Biochemist: The target is the addiction module toxin RelE from Flavobacterium: MNYKVTVHENFKKELKPLAKKFPSLKSDIQYLLDNIEKELALSTDLGDGFRKINLKIKSKGKGSSGGGRIITYETIIEVNQKEILLSSIYNKTDFDAIDLSILKKNLRL

The starting minibinder has 68 residues: MTNEERLALKEKQLDYYEAQLDDLKEKYPNPSEAEQEELMKKARIIIRLDGIVEELMAIVKAEKAAAQ

What does the site look like?

Structural biologist: The binder presents two helices. On the first, D15 and E18 hydrogen-bond to target S65 and N54 respectively, while E18, D22 and K25 form salt bridges with target R69, K56 and E39. On the second, M40, A43 and I47 cover target L42 and T44, D50 and E54 pair with target K52, and M57 and K61 meet target D96. All structures and binding effects here are computed predictions that only experiments could confirm.

Biochemist: We'll call the best design so far the parent sequence. Does E18D retain, exceed or fall short of its binding?

Structural biologist: It is predicted to fall short. E18 hydrogen-bonds to target N54 and pairs with target R69, whereas the variant cannot be placed reliably. Aspartate keeps the charge but is one carbon shorter, so reach may matter.

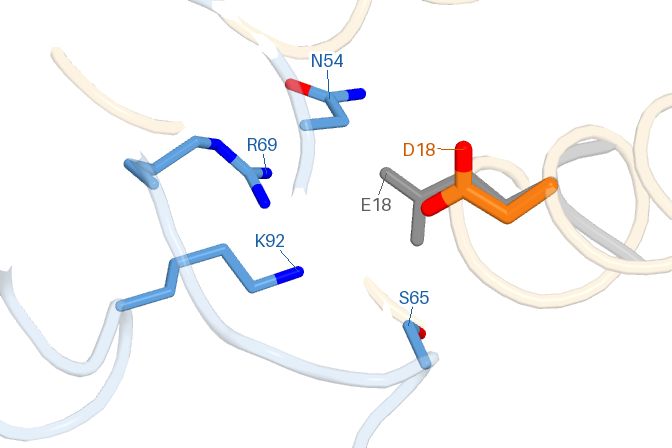
E18D laid onto the parent's pose near target N54, S65, R69 and K92, with the old side chain gray, the new one orange and target residues blue. The close-ups each come from a single predicted structure, whose polar contacts are dashed; the text follows the consensus of the predictions, so the two can differ.

Biochemist: How do you rate D22N as a modification?

Structural biologist: Neutral, most likely, so the parent stays. The amide gives up the salt bridge to target K56 but still rests against it. Binder D15 and E18 gain salt bridges to target K92, which may compensate.

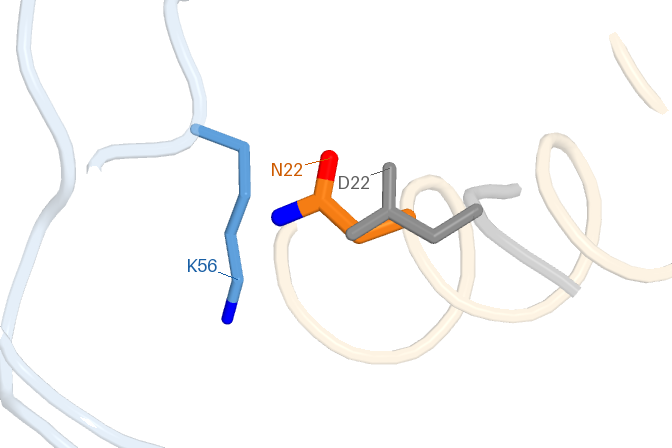
D22N beside target K56.

Biochemist: Q36M would impair recognition of the target. True?

Structural biologist: Not true; predicted recognition improves greatly. On helix 2, Q36 only grazes target A41 and L42, while methionine settles against target K38 and L42. Its flexible, nonpolar chain probably suits the leucine and the lysine's hydrocarbon stem. Binder P31 also gains contact with target K38, and binder D22 packs against target K56. Q36M joins the parent sequence.

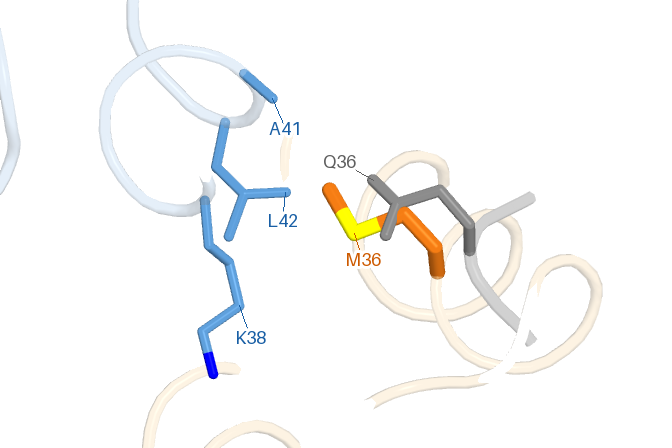
Q36M with target K38, A41 and L42.

Biochemist: Does D50E undermine what the parent already does well?

Structural biologist: No, it keeps pace in the predictions, though it isn't adopted. Either acid at this helix 2 position bridges target K52 and R69. Glutamate adds a hydrogen bond to target N54, while binder K61 loses its salt bridge to target D96.

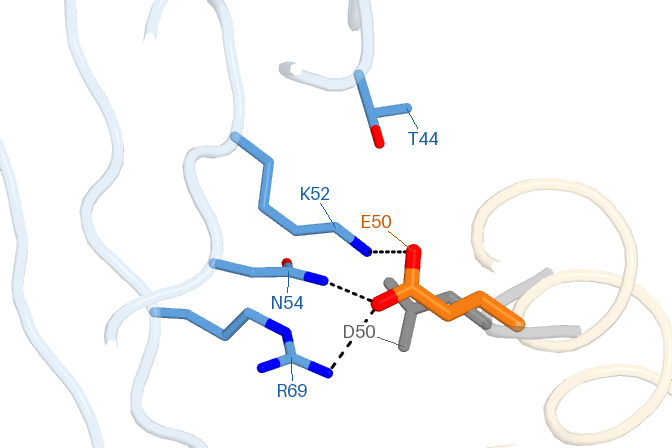
D50E with target T44, K52, N54 and R69.

Biochemist: Does M40L match, exceed or fall short of the parent's binding?

Structural biologist: It is expected to match it, and the parent stands. Both side chains lie against target L42, so one medium-sized hydrophobic residue apparently substitutes for the other.

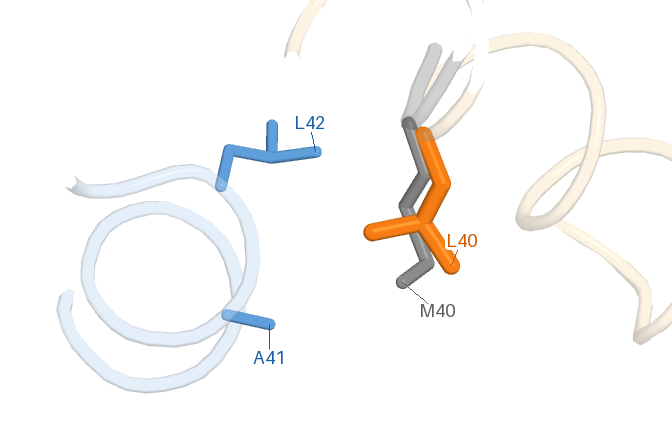
M40L beside target A41 and L42.

Biochemist: What is your rating of E54W?

Structural biologist: Very harmful, most likely. E54, on helix 2, pairs with target K52 and lies against target A97; with tryptophan, no dependable binding arrangement emerges. The large, rigid ring may be hard to accommodate there.

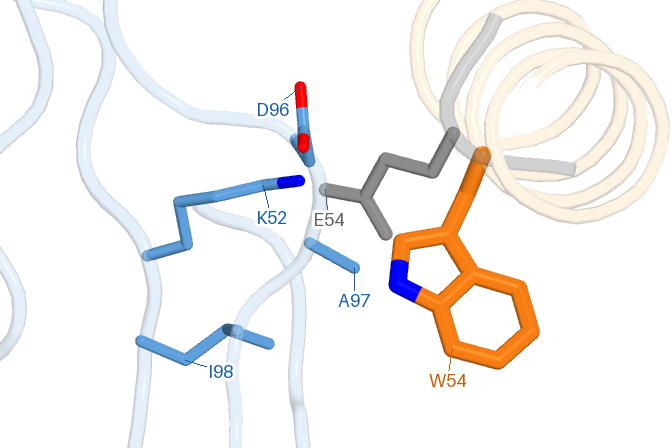
E54W with target K52, D96, A97 and I98.

Biochemist: Combining I46Y, I47Y and E54W would impair recognition. True?

Structural biologist: True, predicted recognition is severely impaired. In the parent, I46 skims target N54 and I47 sits on target T44. With three new aromatics on helix 2, the binder's placement becomes uncertain. E54W is damaging alone, so this step says little about either tyrosine.

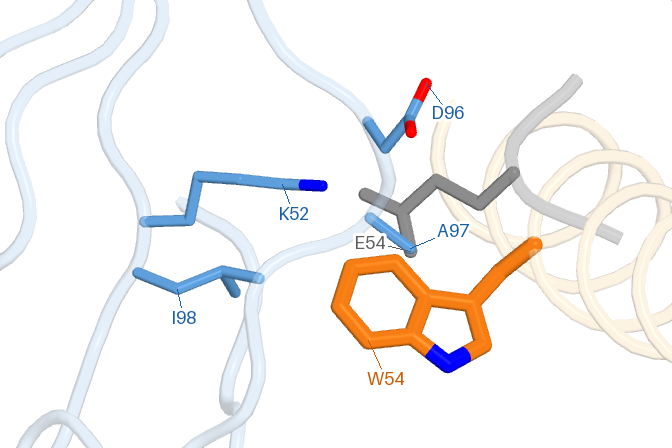
E54W in the triple mutant, with target K52, D96, A97 and I98.

Biochemist: Does E18Y undermine the parent's binding?

Structural biologist: Yes, badly, according to the prediction. E18 hydrogen-bonds to target N54 and S65 and bridges to target R69, while the variant has no trustworthy pose. A bulky, neutral phenol probably cannot replace a carboxylate in that polar network.

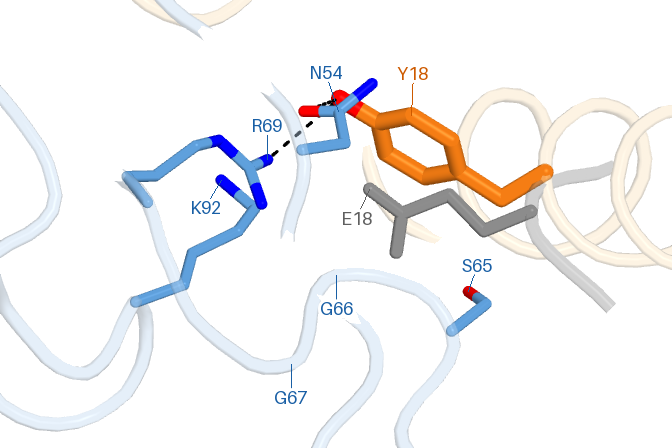
E18Y among target N54, S65, R69 and K92.

Biochemist: Does D50K retain the parent's binding, exceed it or fall short?

Structural biologist: It is computed to fall far short, with no convincing placement. D50 pairs with target K52 and R69, so lysine would bring a positive charge beside two others, presumably turning attraction into repulsion.

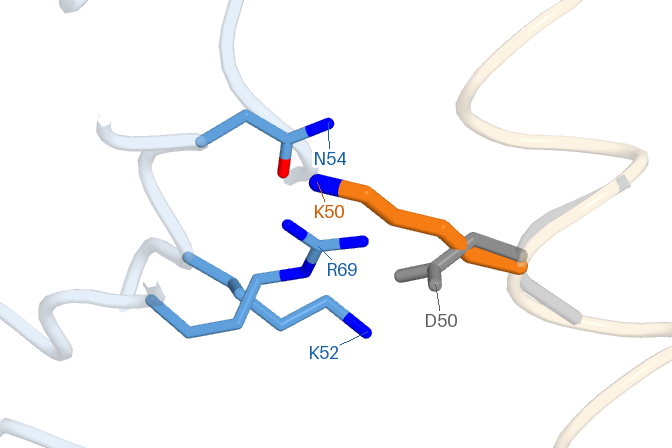
D50K laid onto the parent's pose near target K52, N54 and R69.

Biochemist: Rate E18D, M36Y and I47R together.

Structural biologist: Harmful, most likely. D18 forms salt bridges with target R69 and K92 but lacks glutamate's hydrogen bonds to target N54 and S65. Y36 merely brushes target A41 and L42, giving up methionine's packing, and binder P31 loses target K38. R47 still rests on target T44. Both the polar and nonpolar losses could contribute.

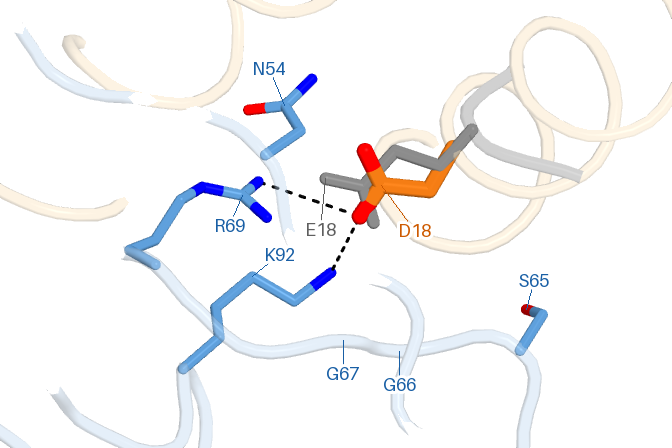
E18D in the triple mutant, near target N54, S65, R69 and K92.

Biochemist: Would it be true to say I46V impairs recognition?

Structural biologist: No; recognition is predicted to improve, and I46V is carried forward. Both residues scarcely reach target N54, so the local contacts don't explain it. Elsewhere, binder K25 gains packing against target L42, and Y28 in the binder's loop gains a backbone hydrogen bond to target K38. Perhaps the smaller side chain lets the helices settle differently.

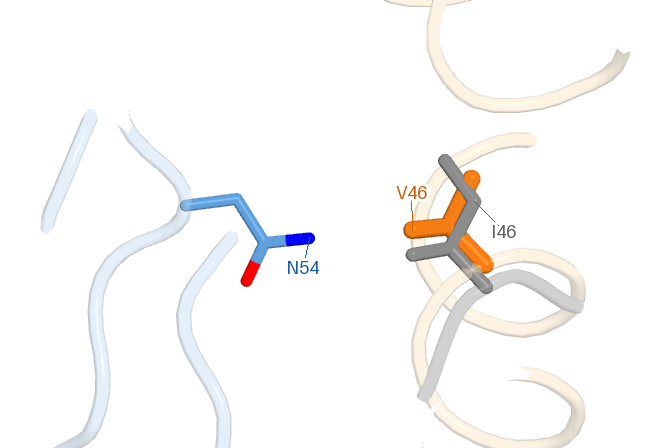
I46V near target N54.

Biochemist: Do L39M, I47F and M57Q undermine what this parent does well?

Structural biologist: Yes, they undermine its modelled binding. M39 fits more closely against target K38 and L42 than leucine does, F47 stays on target T44, and binder M36 gains target A41. However, Q57 only skirts target F95 and D96, where methionine packs against D96. No one of these helix 2 mutations can be singled out.

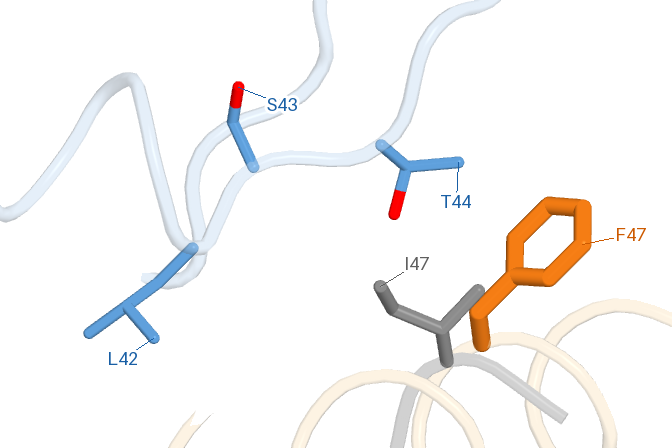
I47F with target L42, S43 and T44.

Biochemist: Does D50L equal, surpass or trail the parent?

Structural biologist: It trails far behind in predicted binding, and its position on the target is unresolved. Leucine is branched like aspartate but cannot form the salt bridges to target K52 and R69, suggesting that filling the space is not enough.

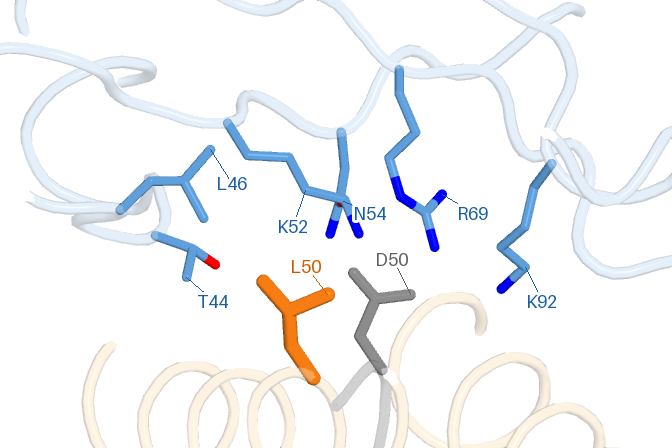
D50L among target T44, K52, N54 and R69.

Biochemist: How would you rate L39A, I47F and M57R?

Structural biologist: Harmful, most likely. A39 sits against target L42, which leucine hardly reaches, and binder M40 also packs there. F47 extends beyond target T44 to S43, K52 and N54. R57 trades methionine's contact with target D96 for a hydrogen bond to the backbone of target K92. The contacts offer no clear cause, and a broader footprint evidently need not mean a better design.

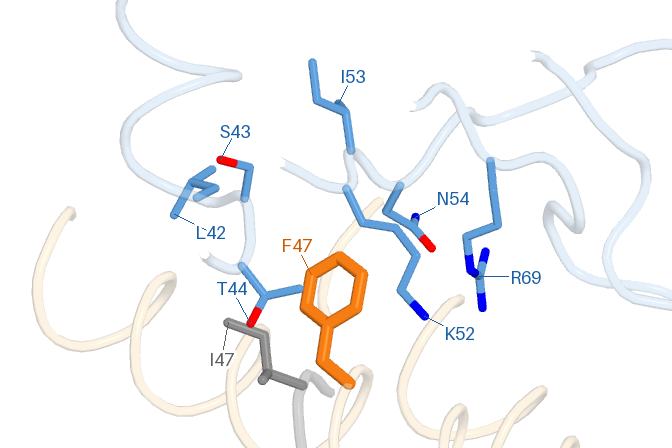
I47F with target S43, T44, K52 and N54.

Biochemist: E26N, A43M and I47E would impair recognition. True?

Structural biologist: True, computed recognition suffers greatly. Position 26, on helix 1, swaps a faint contact with target K56 for one with target Y31, and M43 meets target L42 as alanine does. E47 keeps its contact with target T44 and adds a hydrogen bond, while target K92 switches its salt bridge from binder D15 to D50. Partly burying a charge at 47 or crowding position 43 could be costly, but this step cannot separate them.

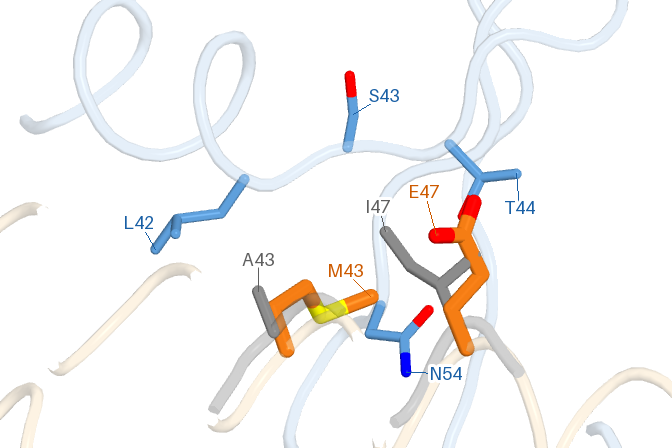
I47E and A43M with target L42, S43, T44 and N54.

Biochemist: Does D50N undermine the parent's interface?

Structural biologist: Yes, the predicted loss is large. Asparagine offers a hydrogen bond to target R69 in place of the salt bridges to K52 and R69, and binder E18 loses its hydrogen bond to target N54. Because size hardly changes, this points strongly to a need for negative charge.

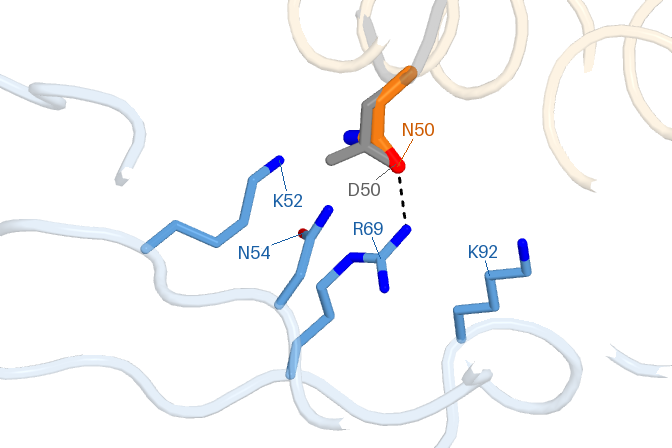
D50N with target K52, N54, R69 and K92.

Biochemist: With D22N, M40K and M57R, is the parent's binding retained, exceeded or reduced?

Structural biologist: Exceeded, in the prediction, so all three enter the parent sequence. N22 stays against target K56 and adds a hydrogen bond to the backbone of target S65. K40, like methionine in the parent, has only glancing contact around target L42. R57 preserves packing against target D96 and reaches the backbone of target K92. The new hydrogen bonds may help, but credit is uncertain: D22N alone is neutral in the starting sequence, and M57R also occurs in a losing combination.

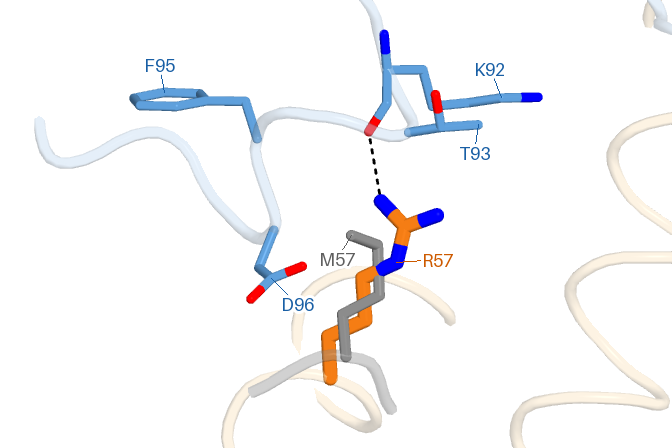
M57R with target K92, T93, F95 and D96.

Biochemist: Your rating for Y28W?

Structural biologist: Neutral, most likely, and tyrosine stays. This loop position exchanges its backbone hydrogen bond to target K38 for a marginal contact, suggesting that the bond is dispensable.

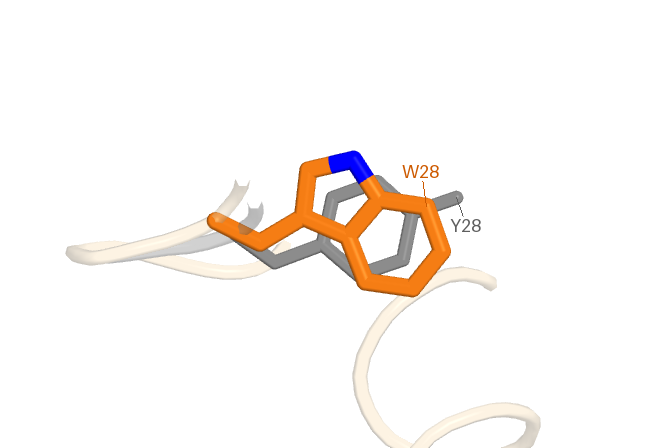
Y28W, with no target residue close enough to be drawn.

Biochemist: E54I would impair recognition. True?

Structural biologist: Not true; predicted recognition stays steady, and the parent is kept. Isoleucine gives up the salt bridge to target K52 and the packing against target A97, only brushing both. That suggests the trouble with tryptophan here is its bulk or shape more than the missing charge.

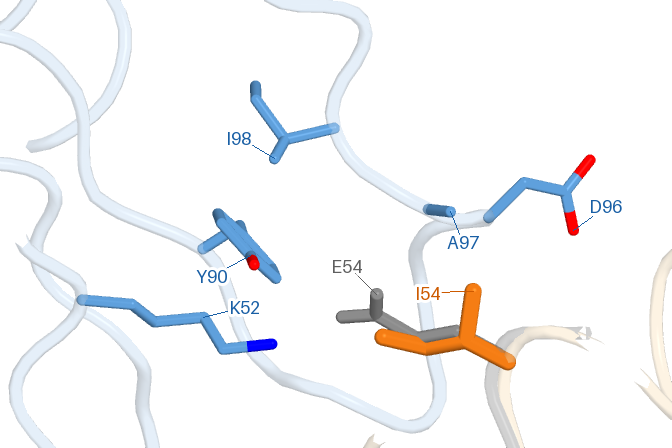
E54I with target K52, Y90, D96, A97 and I98.

Biochemist: Which design is best overall?

Structural biologist: The one carrying D22N, Q36M, M40K, I46V and M57R. It has a confidently modelled interface and is predicted to bind far better than the start: MTNEERLALKEKQLDYYEAQLNDLKEKYPNPSEAEMEELKKKARIVIRLDGIVEELRAIVKAEKAAAQ

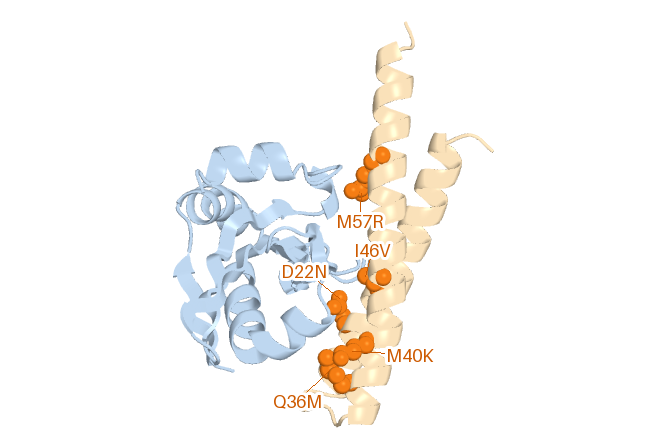
The final complex, with the target pale blue, the binder pale orange and side chains that differ from the start as orange spheres.

Biochemist: So what does this target want from a binder?

Structural biologist: The predictions favor two acids facing its basic patch. Binder position 50 needs a carboxylate for target K52 and R69, and either aspartate or glutamate serves. Position 18 prefers glutamate, which reaches target N54, S65, R69 and K92 in the final model.

They also favor nonpolar packing around target K38 and L42, where methionine at binder position 36 gives the largest gain, and they prefer valine to isoleucine at 46. N22, K40 and R57 help as a set. Isoleucine is the prudent choice at 47, against target T44, since every variant replacing it fares worse, though always alongside other mutations.

Binder positions 28, 40 and 54 tolerate some substitution. What the predictions discourage is neutralizing or reversing the charge at 50, shortening E18 or making it aromatic, and putting a ring as large as tryptophan's at 54.